# Swaps in a minibinder against a DinB family protein

The target was a DinB family protein from a Chloroflexota bacterium.

Target sequence: MTTRAELIQQLDAAYEDYRSAVAGLDEPHFDKKWLAGQWGAREITAHITGWLGTLAGGLERMSRGEKPAPEGEDWTVPDPYNATFASHAKGKKHAQILEELEHGMDSFKKAAMMVPEERYGDGKTANRIFDGAGIEHFAEHAAVIRLWRNREGI

Starting binder: SMTLKERLAAINEARIERLEEKIADDPDNEIFKGSAEMAKASLAILDGTKTLDDLFDLIEETPVDPDLAATLLVDMAAYEKEQREKQ

Modelled complex:
């Protein structure tokens, strides 16, 4: 059974993998849009930060005995959330966007510690939040960025 | 057990079916249409009539869900890698 500490270790490893995937990109390459004509590394990073923050809020609500999503929110329809989160990159330098990702990681991990250990385990909501906010999310986007960089020769 | 090709074909055929239902329900939604087009292009890669570069080119020009686009690129890259290693 995967423990809270093991989930945090997996999340940290996925974060470091993502950071290695974007490492060495200069500002123009960080800014280039190549994913669905709308997104590049800048937008990909910002939307991960957005989900980390949103799902940190979900964990905080769970620690109070509430449902993760606030009333009226439907996180199973991600498009409007993704568009909003990607827009948060506007006007920021790539270093600030990466700093905000790091702060999102810290906030998420802090929220995860508010949820008691017994709420973690295979098939439990907190485990799915770790996967969706971070572990799987970082892994997939790290992979697609590496594919793009290989195609570009960078 | 299913091959990678068989799994990816089944996933994308199911994906297209669900997207066509969404398009019927919301026929002006260009994201659903573009997403279906990319899933069909992925089937063409499995079929040997398109390449990963073709998918990258189409994704750059087509409105599509960016998370789906990432998934398709990663899946088709894994398929092409498998084909190269069988040589």
């Amino acid at each position: 059974m995967t423990t809270r500490a093991e989930l945090i270790q997996q999340l940290d490893a996925a974060y470091e993998d993502y950071r290695s995937a974007v490492a060495g990109l200069d500002e123009p390459h960080f800014d280039k849009k190549w994913l669905a004509g709308q997104w590049g590394a800048r937008e990909i990073t910002a939307h991960i930060t957005g989900w980390l923050g949103t799902l940190a809020g979900g964990l905080e609500r769970m620690s109070r005995g509430e449902k993760p999503a606030p009333e009226g929110e439907d996180w199973t329809v991600p498009d409007p959330y993704n568009a909003t989160f990607a827009s948060h990159a506007k006007g920021k330098k790539h270093a600030q966007i990466l700093e905000e990702l790091e702060h999102g990681m810290d906030s998420f991990k802090k929220a995860a510690m508010m949820v008691p250990e017994e709420r973690y385990g295979d098939g439990k909501t907190a485990n799915r939040i770790f996967d969706g906010a971070g572990i799987e999310h970082f892994a997939e986007h790290a992979a697609v960025i590496r594919l793009w960089r290989n195609r570009e020769g960078i | 057990s299913m091959t990678l090709k068989e799994r990816l074909a089944a996933i994308n055929e199911a994906r297209i079916e669900r997207l066509e239902e969404k398009i019927a329900d919301d026929p002006d939604n260009e994201i659903f249409k573009g997403s279906a087009e990319m899933a069909k292009a992925s089937l063409a890669i499995l079929d040997g009539t398109k390449t990963l570069d073709d998918l990258f080119d189409l994704i750059e020009e087509t409105p599509v869900d960016p998370d789906l686009a990432a998934t398709l690129l990663v899946d088709m890259a894994a398929y092409e890698k498998e084909q190269r290693e069988k040589q």

All structures and effects described here came from computational prediction, and none was confirmed by experiment.

## Mutant 1

F56L in the binder's third helix, paired with V64D in the following loop, weakened predicted binding. Phe56 had rested against the target's Trp34, Leu147, Trp148 and Arg151, whereas the smaller leucine reached only Arg151. Asp64 kept valine's contact with target Ala36 and added a backbone hydrogen bond with Gln38, but the binder's Asp53 lost its salt bridge to Arg151. Losing the aromatic ring was a plausible cause, although neither swap was tested alone.

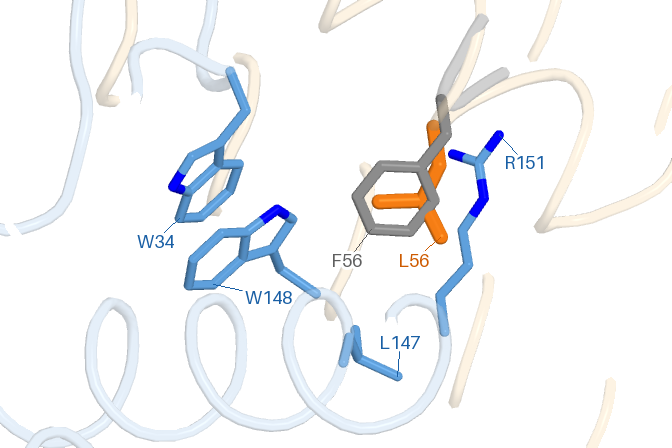
F56L beside Trp34, Leu147, Trp148 and Arg151, with the old side chain gray, the new one orange and target residues blue. The close-ups each come from a single predicted structure, whose polar contacts are dashed; some don't hold up in repeat predictions, and the text doesn't count them.

## Mutant 2

With P66V and A70W, both in the binder's fourth helix, the modelled interface deteriorated. Pro66 had touched target Trp39, and valine added Leu35 and Gln38. Trp70 traded alanine's contact with Val144 for Leu35, Trp39, His47 and His141. Meanwhile, the binder's Asp67 lost its hydrogen bonds to both histidines, and Thr71 its bond to target Glu140. The added bulk seemed to displace useful polar contacts.

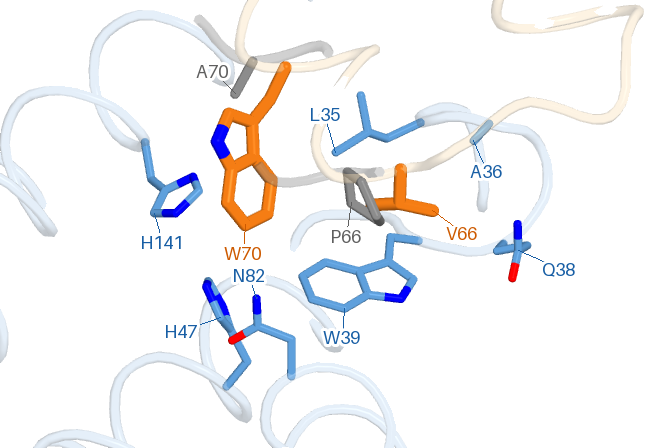
A70W and P66V near target Leu35, Trp39, His47 and His141.

## Mutant 3

E60L in helix 3 and T71Y in helix 4 were together expected to reduce affinity. Leu60 stayed against target Trp34 but could not form glutamate's salt bridge with Arg151. Tyr71 lay against target Glu140 without the hydrogen bond that threonine had made. Either missing polar link could have contributed.

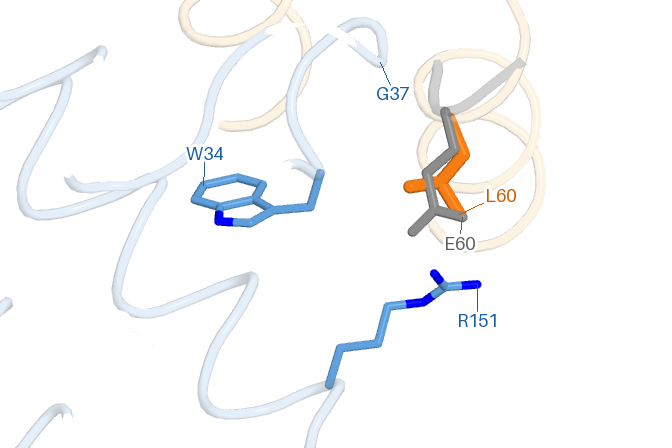
E60L with target Trp34, Gly37 and Arg151.

## Mutant 4

Predicted binding was much weaker with P66F and A69L, near the start of helix 4. Phe66 spread beyond target Trp39 to Leu35, Ile44, His47 and His141, while Leu69 simply kept alanine's partner, Leu35. Further along, the binder's Ala70 lost target Val144 and Val74 lost Ala143, suggesting that the larger side chains kept the helix from seating closely.

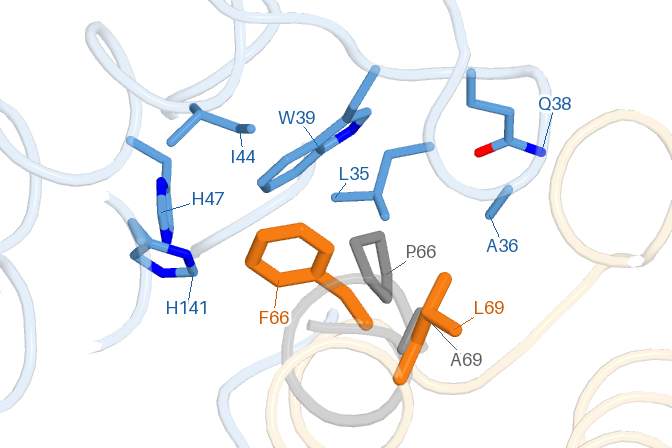
P66F and A69L among target Leu35, Trp39, Ile44, His47 and His141.

## Mutant 5

P66W alone made the modelled interface deteriorate sharply. Where proline had met Trp39, tryptophan also reached the target's Leu35, His47, Asn82 and His141. The binder's Asp67 again lost its bonds to the histidines, and sat near the like-charged target Asp79. Proline, compact and well suited to a helix's first turn, apparently fitted better than a large ring.

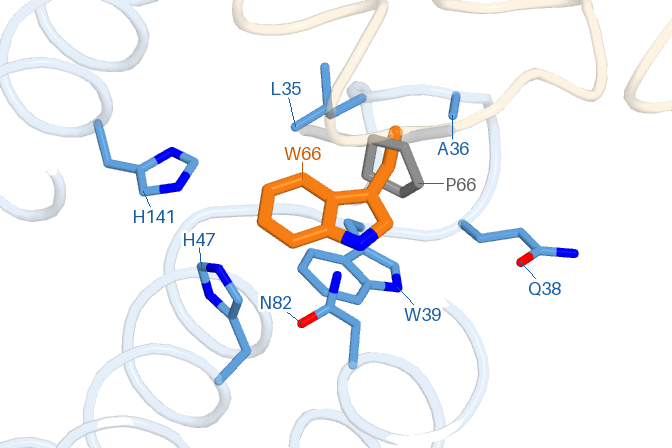
P66W with target Leu35, Trp39, His47, Asn82 and His141.

## Mutant 6

Combining F56L with P66F gave weaker predicted binding. Leu56 again retained only Arg151 from phenylalanine's patch on the target. Phe66 this time lay by Ala36, Gln38 and Trp39, and the binder's Ala69, Ala70 and Val74 lost contacts with target Leu35, Val144 and Ala143, respectively. Both helices seemed less well seated.

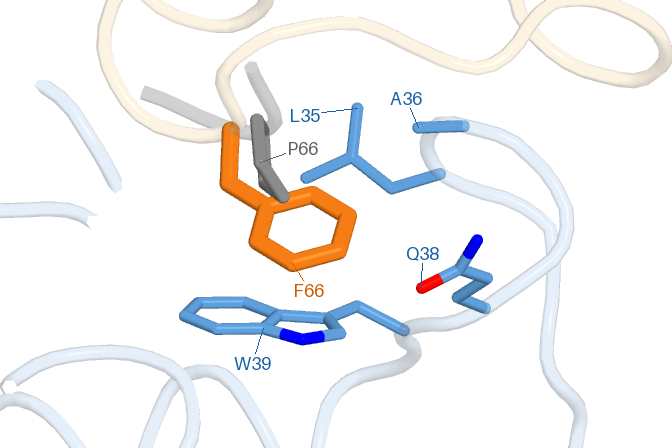
P66F beside target Leu35, Ala36, Gln38 and Trp39.

## Mutant 7

F56E, D65R and T71N together were expected to reduce affinity greatly. The mutant could not be placed reliably on the target, so its contacts were unknown. The swaps put a charge in place of the Phe56 ring, changed the threonine bonded to target Glu140, and reversed the charge of a loop residue with no consistent partner. Their effects could not be separated.

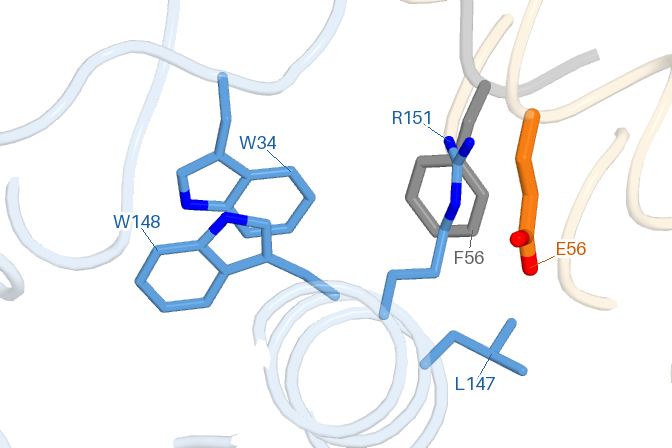
F56E with target Trp34, Leu147, Trp148 and Arg151.

## Mutant 8

The single swap D53L, in helix 3, left predicted binding far weaker. Asp53 had formed a salt bridge with target Arg151, which leucine cannot do, and no dependable binding arrangement emerged. An acid appeared valuable here, although mutant 1 had lost the same bridge at less cost, so the bridge may not have been the whole explanation.

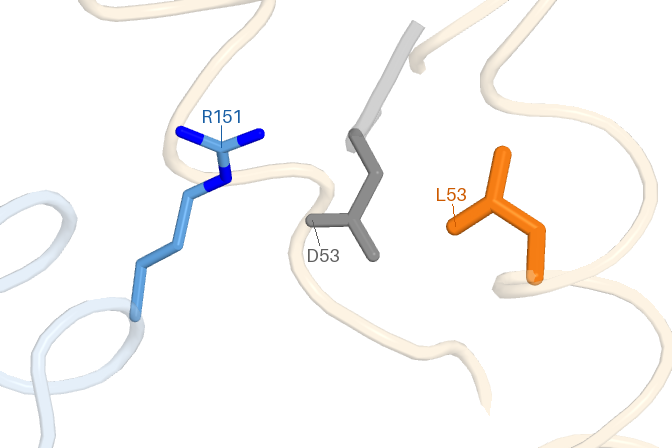
D53L near target Arg151, with the mutant laid onto the incumbent's pose.

## Mutant 9

The modelled interface deteriorated with L73Y and A77E, further along helix 4. Tyr73 kept leucine's contact with target Val144 and extended to Leu147. Ala77 had touched Leu147, but glutamate found no lasting partner, and the binder's Val74 lost Ala143. This nonpolar stretch of the target probably offered little to a charged side chain. The starting design remained the incumbent.

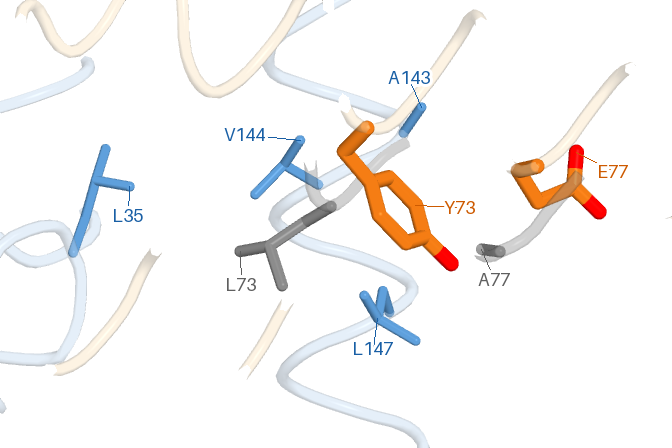
L73Y and A77E facing target Ala143, Val144 and Leu147.

## Mutant 10

D53F, A70K and T71V were jointly expected to reduce affinity severely. The binder's position became too uncertain to read contacts. These swaps removed the groups bonding to target Arg151 and Glu140 and put a charge where alanine had met Val144. Given mutant 8, losing Asp53 might have been enough.

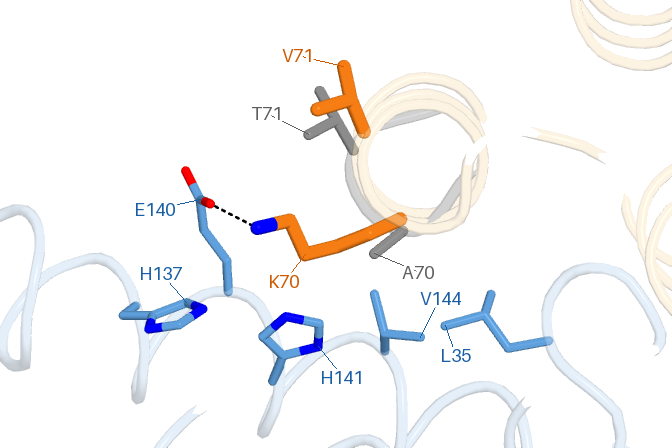
A70K and T71V near target His137, Glu140, His141 and Val144.

## Mutant 11

T71R on its own strengthened predicted binding. Threonine had hydrogen-bonded to target Glu140; arginine both lay along that side chain and formed a salt bridge with it. The binder's Thr62 also gained a main-chain hydrogen bond with target Gly37. A long, positive side chain seemed a natural match for the acid, and this mutant became the incumbent.

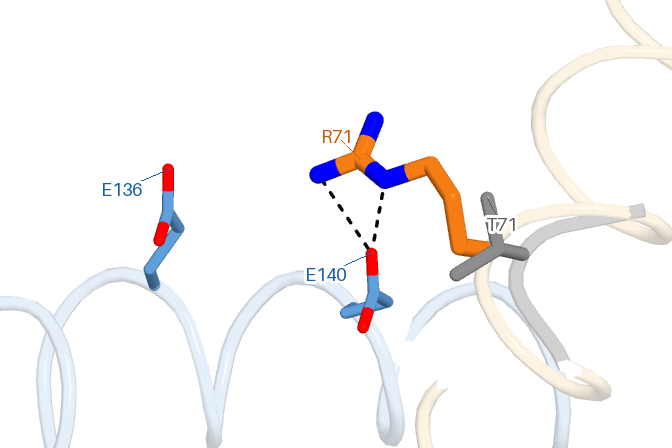
T71R with target Glu136 and Glu140.

## Mutant 12

Adding V64T and A70L improved the modelled interface. In the loop, Thr64 exchanged valine's contact with target Ala36 for a backbone hydrogen bond with Gln38. Leu70 left alanine's partners, Glu140 and Val144, for Leu35, Trp39, Ile44 and His141, a largely nonpolar cluster that plausibly suited it. The binder also shifted, bringing its Leu52 against target Leu147. Neither swap could take sole credit, and both passed into the new incumbent.

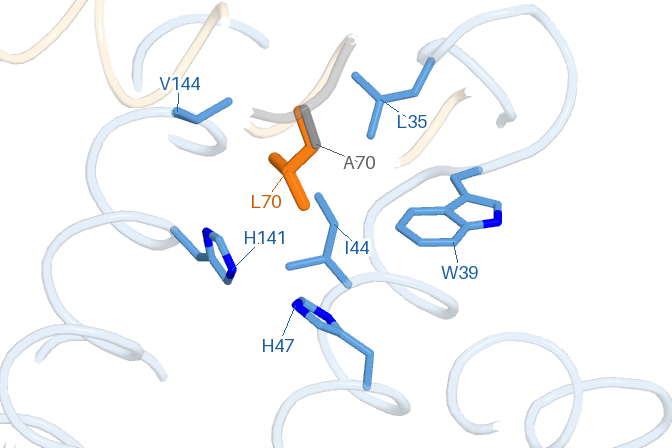
A70L near target Leu35, Trp39, Ile44 and His141, with the old binder laid onto the new pose.

## Mutant 13

I59N, in helix 3, was expected to reduce affinity relative to that incumbent. Asparagine kept isoleucine's contact with target Leu35 and hydrogen-bonded to the backbone of Trp34 and Ala36, while its own main chain bonded to Gly37. However, the binder's Leu52 lost target Leu147, and Pro66 lost Leu35 and Gln38. In this background, the new bonds apparently did not repay the lost packing.

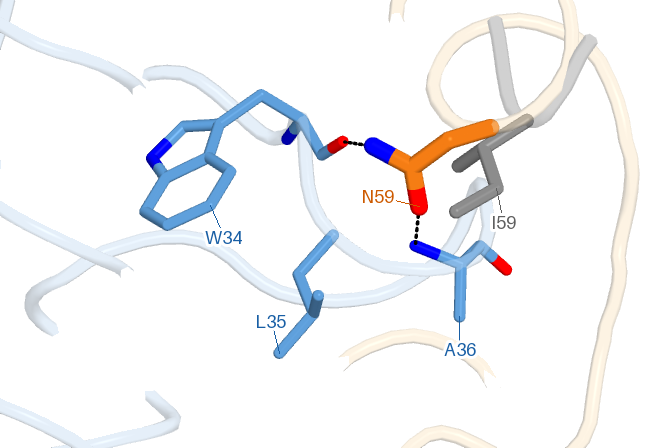
I59N beside target Trp34, Leu35 and Ala36.

## Mutant 14

Predicted binding was stronger when I59N came with E60A and the reversion L70A. Asn59 again touched target Leu35 and bonded to the backbone of Trp34, Ala36 and Gly37. Glu60 had sat near the target's Glu152, so alanine, which only grazed Trp34 and Gly37, removed a likely repulsion. Ala70 gave up leucine's cluster and returned to Val144 as the binder shifted again.

The contrast with mutant 13 showed that one or both alanine swaps helped when Asn59 was present, perhaps by letting the binder settle against the target's loop. This mutant became the incumbent.

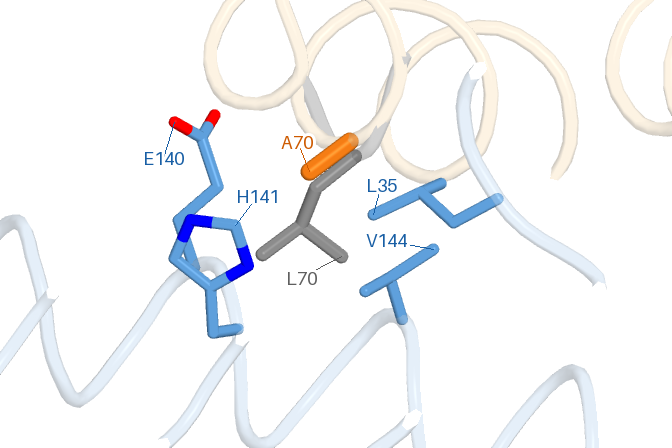
L70A near target Leu35, Glu140, His141 and Val144, with the old binder laid onto the new pose.

## Mutant 15

With F56M, P63Y and R71K, the modelled interface deteriorated. Met56 kept target Leu147 and Arg151 but lost Trp148. In the binder's loop, Pro63 had only brushed Ala36 and Gly37, whereas tyrosine rested against Gly37 and Gln38. Lys71 touched target Glu140 but, despite its charge, lacked arginine's salt bridge. The losses at 56 and 71 plausibly outweighed the new loop contact.

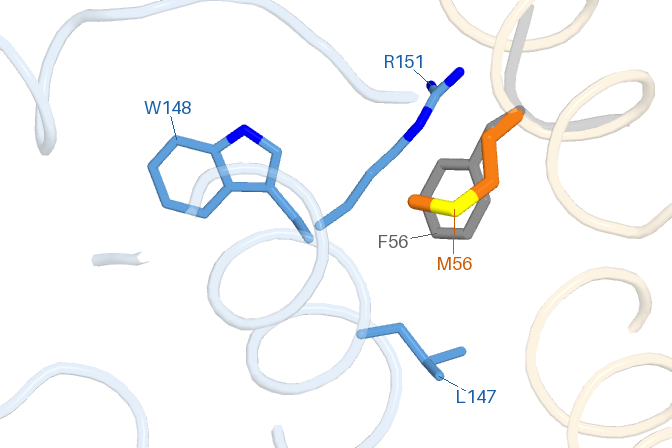
F56M with target Leu147, Trp148 and Arg151.

## The final design

Mutant 14 was the best overall, carrying I59N, E60A, V64T and T71R. Its interface was confidently modelled, and its predicted binding was much stronger than the starting design's.

Final sequence: SMTLKERLAAINEARIERLEEKIADDPDNEIFKGSAEMAKASLAILDGTKTLDDLFDLNAETPTDPDLAARLLVDMAAYEKEQREKQ

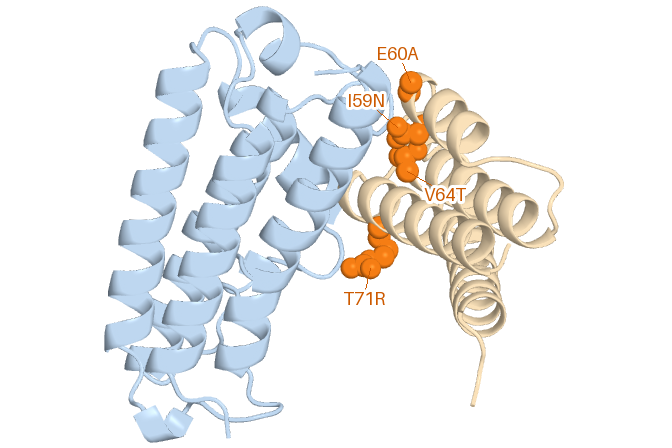
The final complex, with the target pale blue, the binder pale orange and side chains that differ from the start as orange spheres.

## What this target wants

On binder helix 3, the predictions favored an aromatic Phe56 against the target's Leu147, Trp148 and Arg151, flanked by the acids Asp53 and Asp57 pairing with Arg151. Asn59 bonded to the target's Trp34–Gly37 loop, but was favored only alongside Ala60 and Ala70. Thr64 lay against that loop too, though its contribution was never isolated.

On helix 4, they favored a compact Pro66 at target Trp39, Asp67 bonded to His47, His137 and His141, and Arg71 paired with Glu140. Small or aliphatic residues at 69, 70, 73, 74 and 77 covered target Leu35, Ala143, Val144 and Leu147, with leucine also tolerated at 70.

The predictions argued against removing the acid at 53 or putting a large ring at 66. On the less direct evidence of combined swaps, they also disfavored replacing Phe56, tryptophan at 70, and charges facing the target's nonpolar patch.